# Nanobody mutations against a hemerythrin HHE family protein

The target was a cation-binding hemerythrin HHE family protein from Candidatus Accumulibacter.

Target sequence: MATLEWSAALEIGHTEIDNDHRAMLGLLNRLQEASERSDRVATQAVLAELETLTRDHFAREEQLMREIHYEFSARHQKEHVHLFDEVRAQIEEMSTGIISAAAIAGFIKRWLIDHVETSDRQLAAAFARWRSNRL

Starting nanobody, numbered sequentially along the chain: QVQLVESGGGLVQAGDSLRLSCAASGRIEEMTVMGWFRQAPGKERERVASIMTRYGILDYADSVKGRFTISRDNAKRTLYLQMNTLKPEDTAVYYCAAHDRGSDAYWGQGTQVTVSS

All structures and outcomes here were computed, with each predicted complex assessed at its interface, and none was measured.

## V33I and M52L

The binder's Val33, in CDR1, lay against the target's Glu93, Ile98 and Ile99, while Met52 in CDR2 touched target Ile99 and Phe107. With both mutated, the modelled interface deteriorated sharply. No reliable binding arrangement emerged, although both side chains remained hydrophobic.

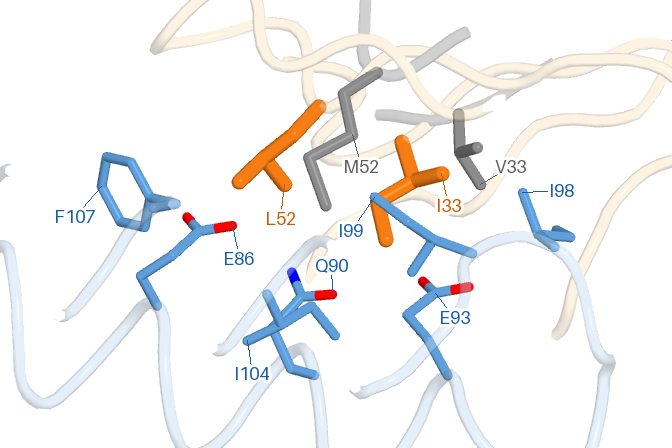
V33I and M52L near target Glu93, Ile98, Ile99 and Phe107, with old side chains gray, new ones orange and target residues blue. Only one of the repeated predictions is pictured each time, with dashes for its possible hydrogen bonds; the text goes by what most predictions agree on, which may be fewer bonds.

## V33I

This variant added just a methyl group to Val33, beside the target's Glu93, Ile98 and Ile99. It was expected to reduce affinity greatly, and its placement was again uncertain. The starting design apparently could not accommodate isoleucine here, for reasons the contacts did not reveal.

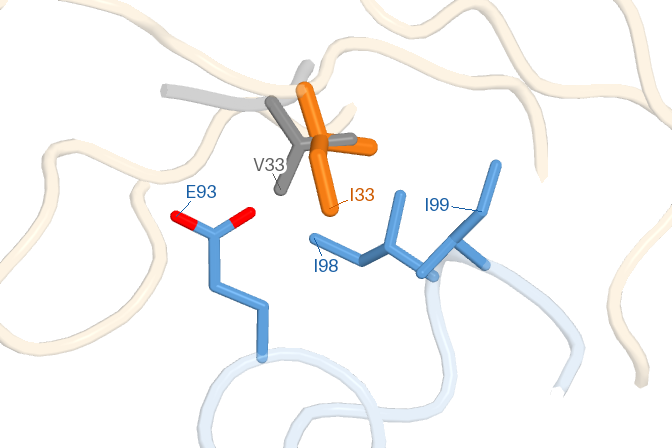
V33I beside target Glu93, Ile98 and Ile99.

## V33H, S50Y and Y55F

Alongside Val33, two CDR2 residues changed: Ser50, which hydrogen-bonded to the target's Ile98 backbone, and Tyr55, which rested on target Phe107. The modelled interface deteriorated badly, leaving no dependable pose. Rings at 33 and 50 may have crowded the surface, but no mutation was isolated.

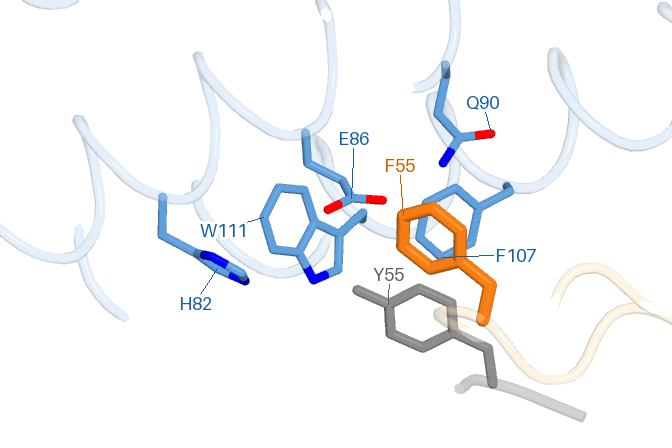
Y55F laid onto the earlier design's pose, near target Glu86, Phe107 and Trp111.

## D100I

Asp100, in the binder's CDR3, had no lasting contact with the target. Replacing it with isoleucine improved the modelled interface, and this variant became the best design so far. Ile100 only grazed target Glu92, but binder Arg101 gained a salt bridge to Asp85 and contact with Ala89, and binder Met52 reached Ala103. Removing a negative charge near an acidic helix may have helped the loop settle.

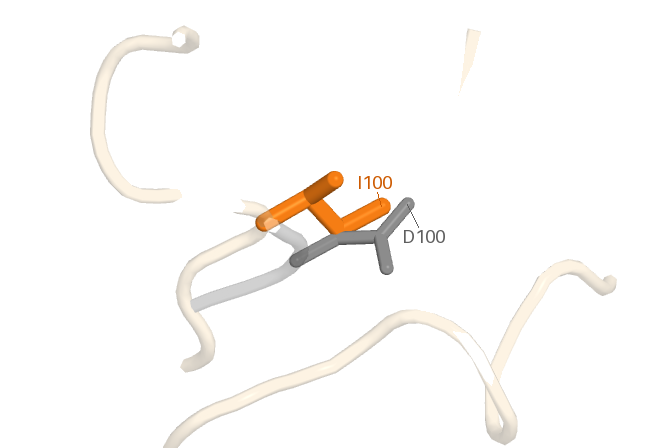
D100I, with no target residue close enough to be drawn.

## I57E and R101N

Ile57 in CDR2 touched the target's Phe107, and binder Arg101 formed salt bridges with Asp85 and Glu92. The double mutation was expected to reduce affinity and was dropped. Glu57 paired with target Arg110, but Asn101 merely touched Glu92. The new salt bridge perhaps failed to repay those lost along the acidic helix.

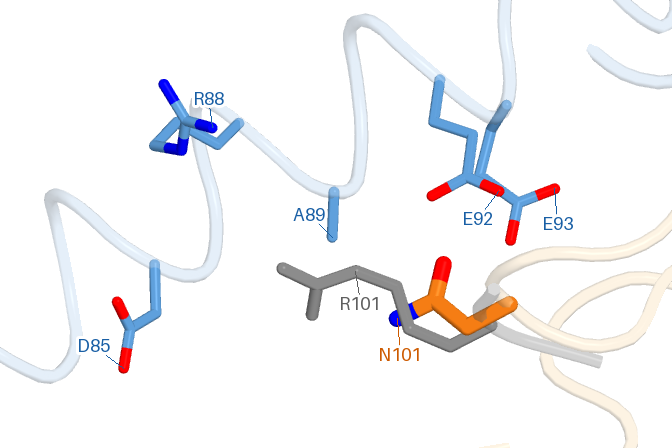
R101N near target Asp85, Ala89 and Glu92.

## R54E

The binder's Arg54, in CDR2, formed a salt bridge with target Glu86. When its charge was reversed, the modelled interface deteriorated. Glu54 found no steady partner, and binder Arg101 lost its bridge to Asp85. In this setting, the mutation seemingly gave up an attraction without replacing it.

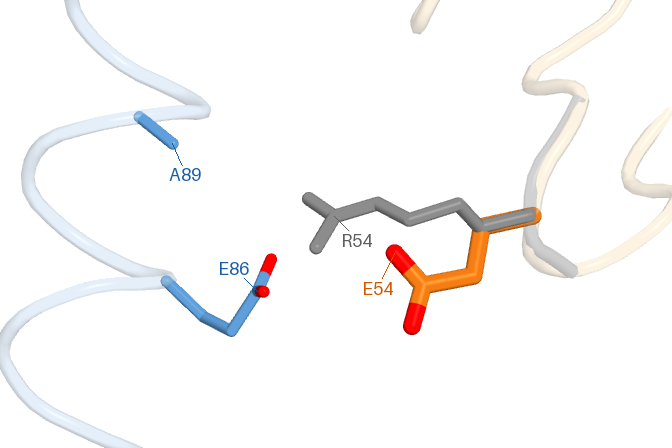
R54E near target Glu86 and Ala89.

## M52I, R54E and G56D

Within CDR2, Met52 touched the target's Ile99, Ala103, Ile104 and Phe107, Arg54 paired with Glu86, and Gly56 had no steady contact. Together, the mutations were expected to enhance affinity, and all three joined D100I in the best design so far.

Ile52 traded target Ile104 for Gln90. Glu54 now hydrogen-bonded to target His82 and lay against Phe107, despite the like-charged Glu86 nearby, while Asp56 stayed unengaged. Binder Tyr55 left Glu86 and reached Arg110, and binder Ile57 added Ala103 and Gly106. The loop seems to have reseated, which could explain why Glu54 was now tolerated, though neither accompanying mutation was tested alone.

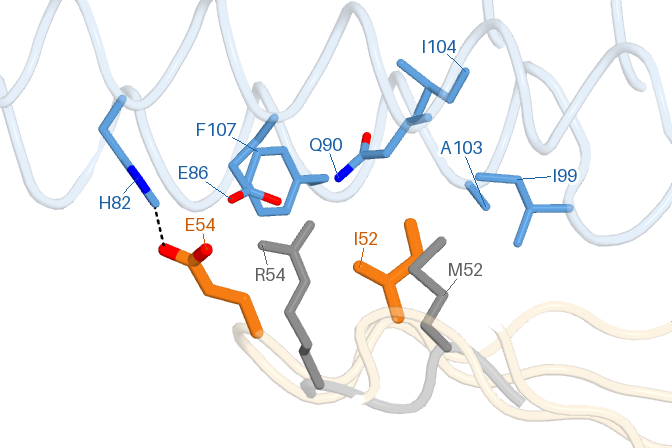
M52I and R54E among target His82, Glu86, Gln90, Ile99 and Phe107.

## V33L, Y55N and D59A

Val33 sat by the target's Ile98 and Ile99, and Tyr55 covered Phe107, Arg110 and Trp111. Asp59 in CDR2 hydrogen-bonded to the side chain and backbone of target Ser100. Changing all three was expected to reduce affinity severely. No trustworthy pose was found, plausibly because an aromatic surface and a polar anchor vanished together.

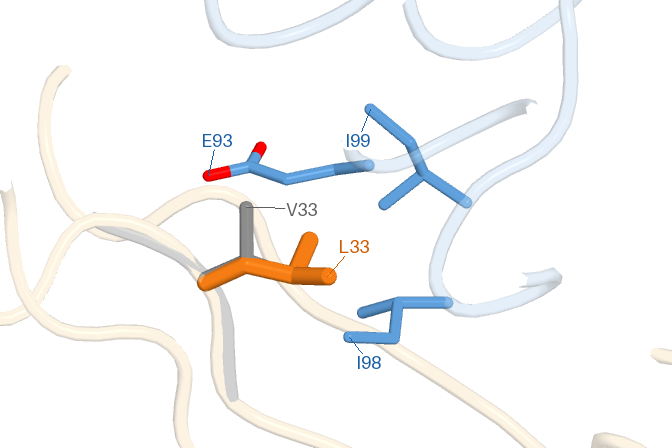
V33L laid onto the earlier design's pose, beside target Glu93, Ile98 and Ile99.

## I57Y and A105M

The binder's Ile57 rested on target Ala103, Gly106 and Phe107, while Ala105 in CDR3 just brushed Ile98. The modelled interface deteriorated greatly in this variant. Met105 reached target Thr96 and Ile98, but Tyr57 lost Phe107. A ring may have fitted poorly so close to the helix, although the two effects were not separated.

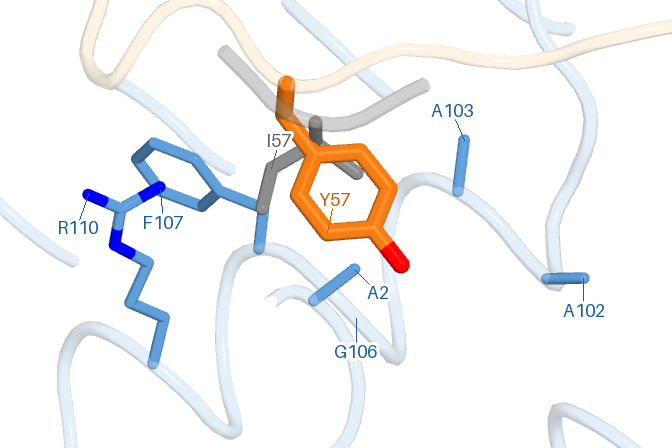
I57Y near target Ala103, Gly106, Phe107 and Arg110.

## S50M, E54S and D59Q

These binder positions all made hydrogen bonds to the target: Ser50 to the Ile98 backbone, Glu54 to His82 and Asp59 to Ser100. The variant was expected to reduce affinity sharply and could not be placed reliably. Disturbing these polar anchors at once probably removed what held CDR2 in position.

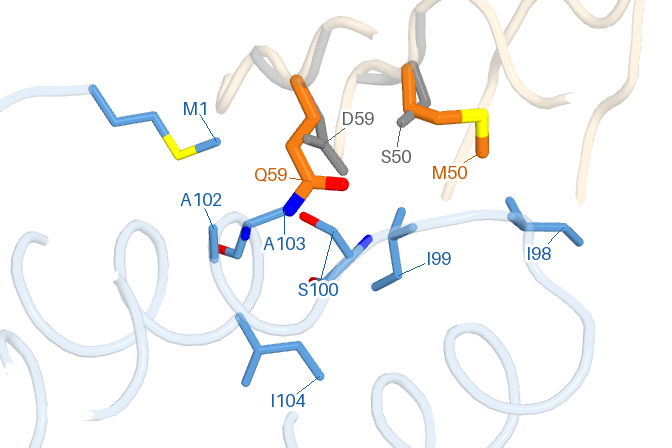
D59Q and S50M laid onto the earlier design's pose, near target Ile98, Ile99 and Ser100.

## Y55V and D59E

Tyr55 spanned the target's Phe107, Arg110 and Trp111, and Asp59 held Ser100. Shrinking the first and lengthening the second made the modelled interface deteriorate markedly. Glu59 kept the hydrogen bonds, but Val55 touched only Phe107, and binder Glu54 lost target His82. Reduced coverage at 55 was a plausible contributor.

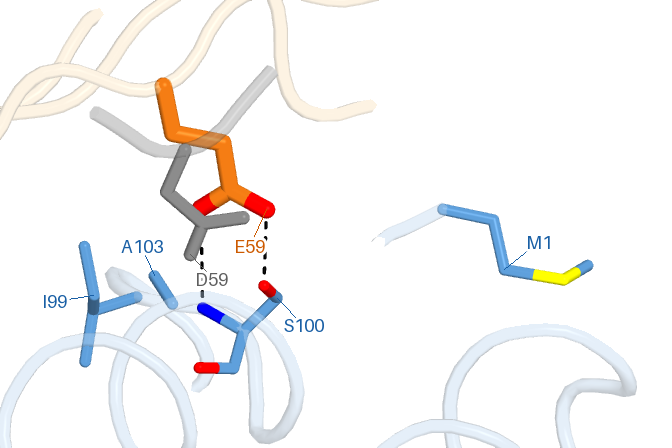
D59E near target Ile99, Ser100 and Ala103.

## Y55G

This mutation removed the binder side chain lying across target Phe107, Arg110 and Trp111. It was expected to reduce affinity by a wide margin. Gly55 made a backbone hydrogen bond to Arg110, which apparently could not replace the ring's broad packing.

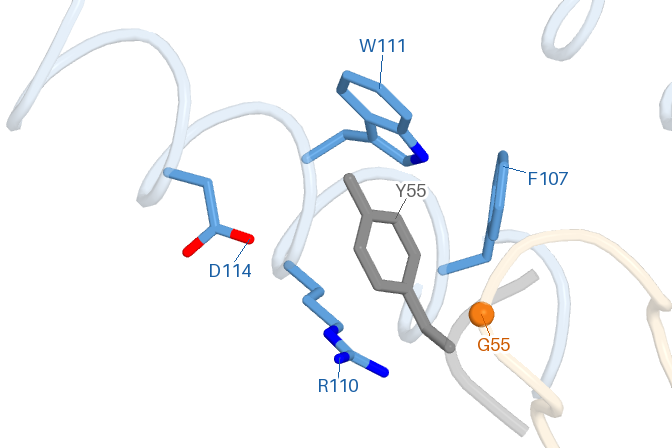
Y55G near target Phe107, Arg110 and Trp111.

## A105S

The binder's Ala105 lightly touched target Ile98. With serine there, the modelled interface was essentially unchanged, and the mutation was not kept. Ser105 made no steady contact, suggesting that a small residue contributed little here.

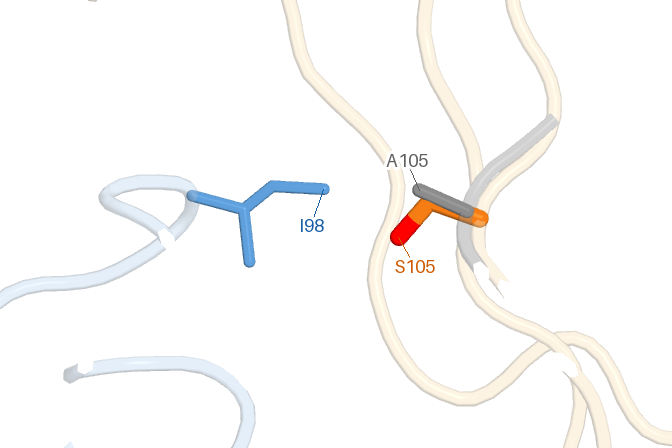
A105S beside target Ile98.

## I57F

Ile57, against the target's Ala103, Gly106 and Phe107, became phenylalanine. The modelled interface deteriorated strongly. Phe57 kept those partners, but binder Ile52 lost Ala103 and binder Glu54 no longer packed against His82. The bulky ring may have displaced its neighbors in the loop.

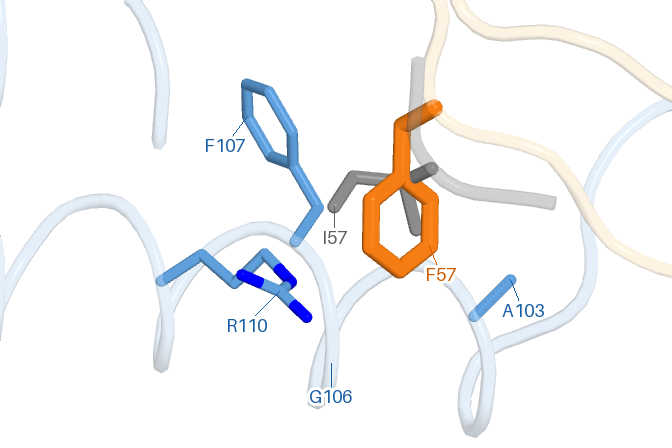
I57F near target Ala103, Gly106 and Phe107.

## S50T, Y55E and I57A

Ser50 bonded to the target's Ile98 backbone, while Tyr55 and Ile57 both leaned on Phe107. A large expected reduction in affinity followed the triple mutation. The model settled on no convincing arrangement, perhaps because so much hydrophobic cover over target Phe107 was removed.

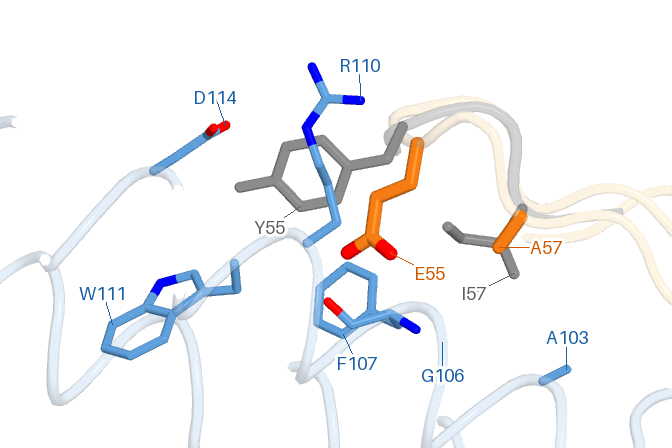
Y55E and I57A laid onto the earlier design's pose, near target Gly106, Phe107, Arg110 and Trp111.

## I57V and H99L

Ile57 contacted the target's Ala103, Gly106 and Phe107, and His99 in CDR3 hydrogen-bonded to Glu93. Expected affinity stayed about level, and neither mutation was carried forward. Val57 kept the same partners, while Leu99 lost the hydrogen bond but added target Ile98. New packing may have offset the lost bond.

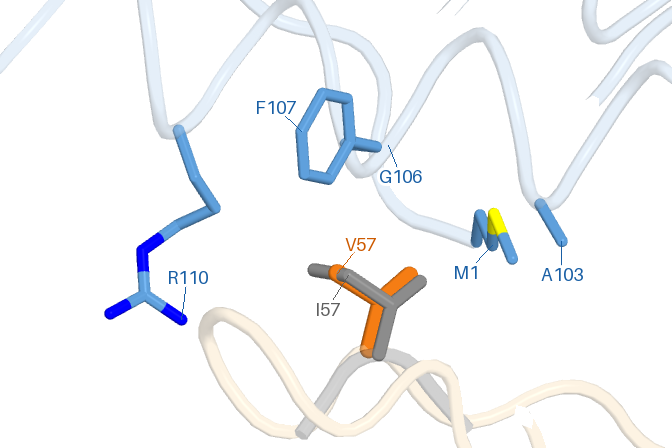
I57V near target Ala103, Gly106 and Phe107.

## Y55M

Methionine replaced Tyr55 over the target's Phe107, Arg110 and Trp111. The modelled interface deteriorated substantially. Met55 touched the same residues, so lost partners did not explain the result. A flat, rigid ring probably suited these aromatic and arginine side chains better than a flexible chain did.

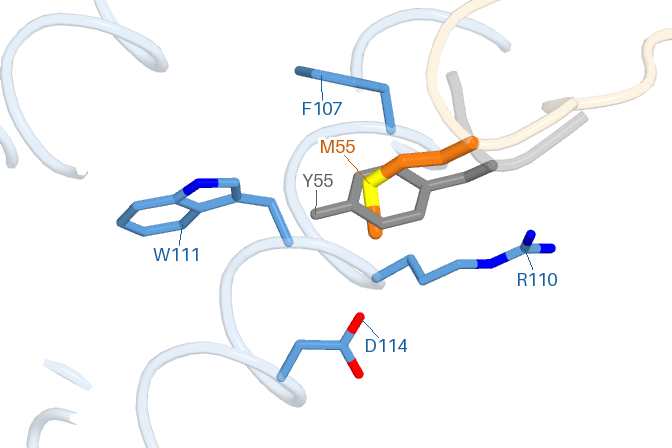
Y55M near target Phe107, Arg110 and Trp111.

## V33I and A105L

Val33 touched the target's Glu93, Ile98 and Ile99, while Ala105 skimmed Ile98. Enlarging both improved the modelled interface, and both mutations were kept. Ile33 retained its partners, Leu105 settled against target Thr96 and Ile98, and framework Arg47 of the binder gained Gly97. Fuller packing around Ile98 was a likely reason. V33I had been harmful in the starting design, so its effect seemed to depend on its surroundings, and neither mutation could be credited alone.

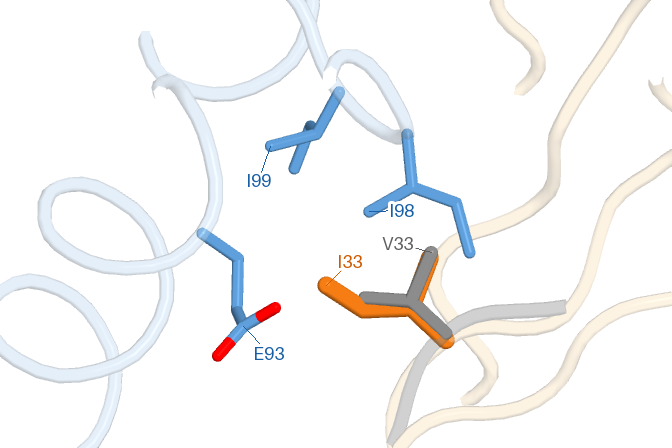
V33I beside target Glu93, Ile98 and Ile99.

## The resulting design

That last variant was the best overall, carrying V33I, M52I, R54E, G56D, D100I and A105L. Its modelled interface was confidently predicted and greatly improved over the start.

Final sequence: QVQLVESGGGLVQAGDSLRLSCAASGRIEEMTIMGWFRQAPGKERERVASIITEYDILDYADSVKGRFTISRDNAKRTLYLQMNTLKPEDTAVYYCAAHIRGSDLYWGQGTQVTVSS

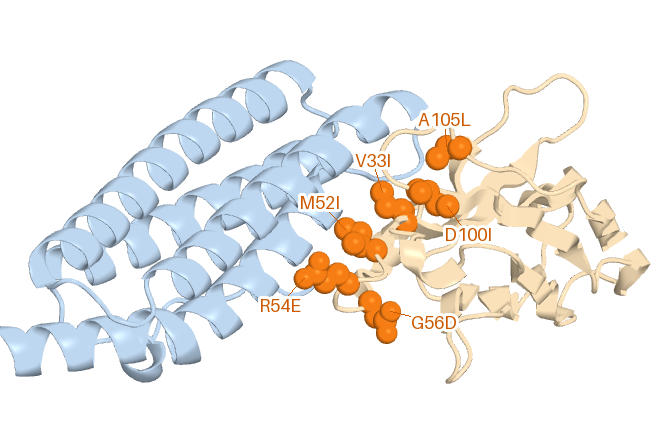
The final complex, with the target pale blue, the binder pale orange and side chains that differ from the start as orange spheres.

## What the predictions favored

The predictions favored hydrophobic cover on two target patches. Around Ile98 and Ile99, this came from binder Ile33, Phe37, Ile52 and Leu105. On the helix bearing Phe107, they favored tyrosine at binder position 55 and a compact branched residue at 57, where valine appeared to be tolerated alongside H99L.

Polar binder residues framed these patches. Ser50 held the target's Ile98 backbone, Arg47 the Gly97 backbone, Asp59 held Ser100 and Glu54 held His82. Along the acidic helix, the favored arrangement was an uncharged binder residue at 100 and arginine at 101, which finally paired with target Glu86. Binder His99 bonded to Glu93 but seemed replaceable.

The predictions argued against rings at 57 and nonaromatic residues at 55. Every variant altering Ser50 or Asp59 also fared poorly, though always with other mutations present. V33I and R54E were favored only in combination with other changes, so neither should be assumed to transfer alone.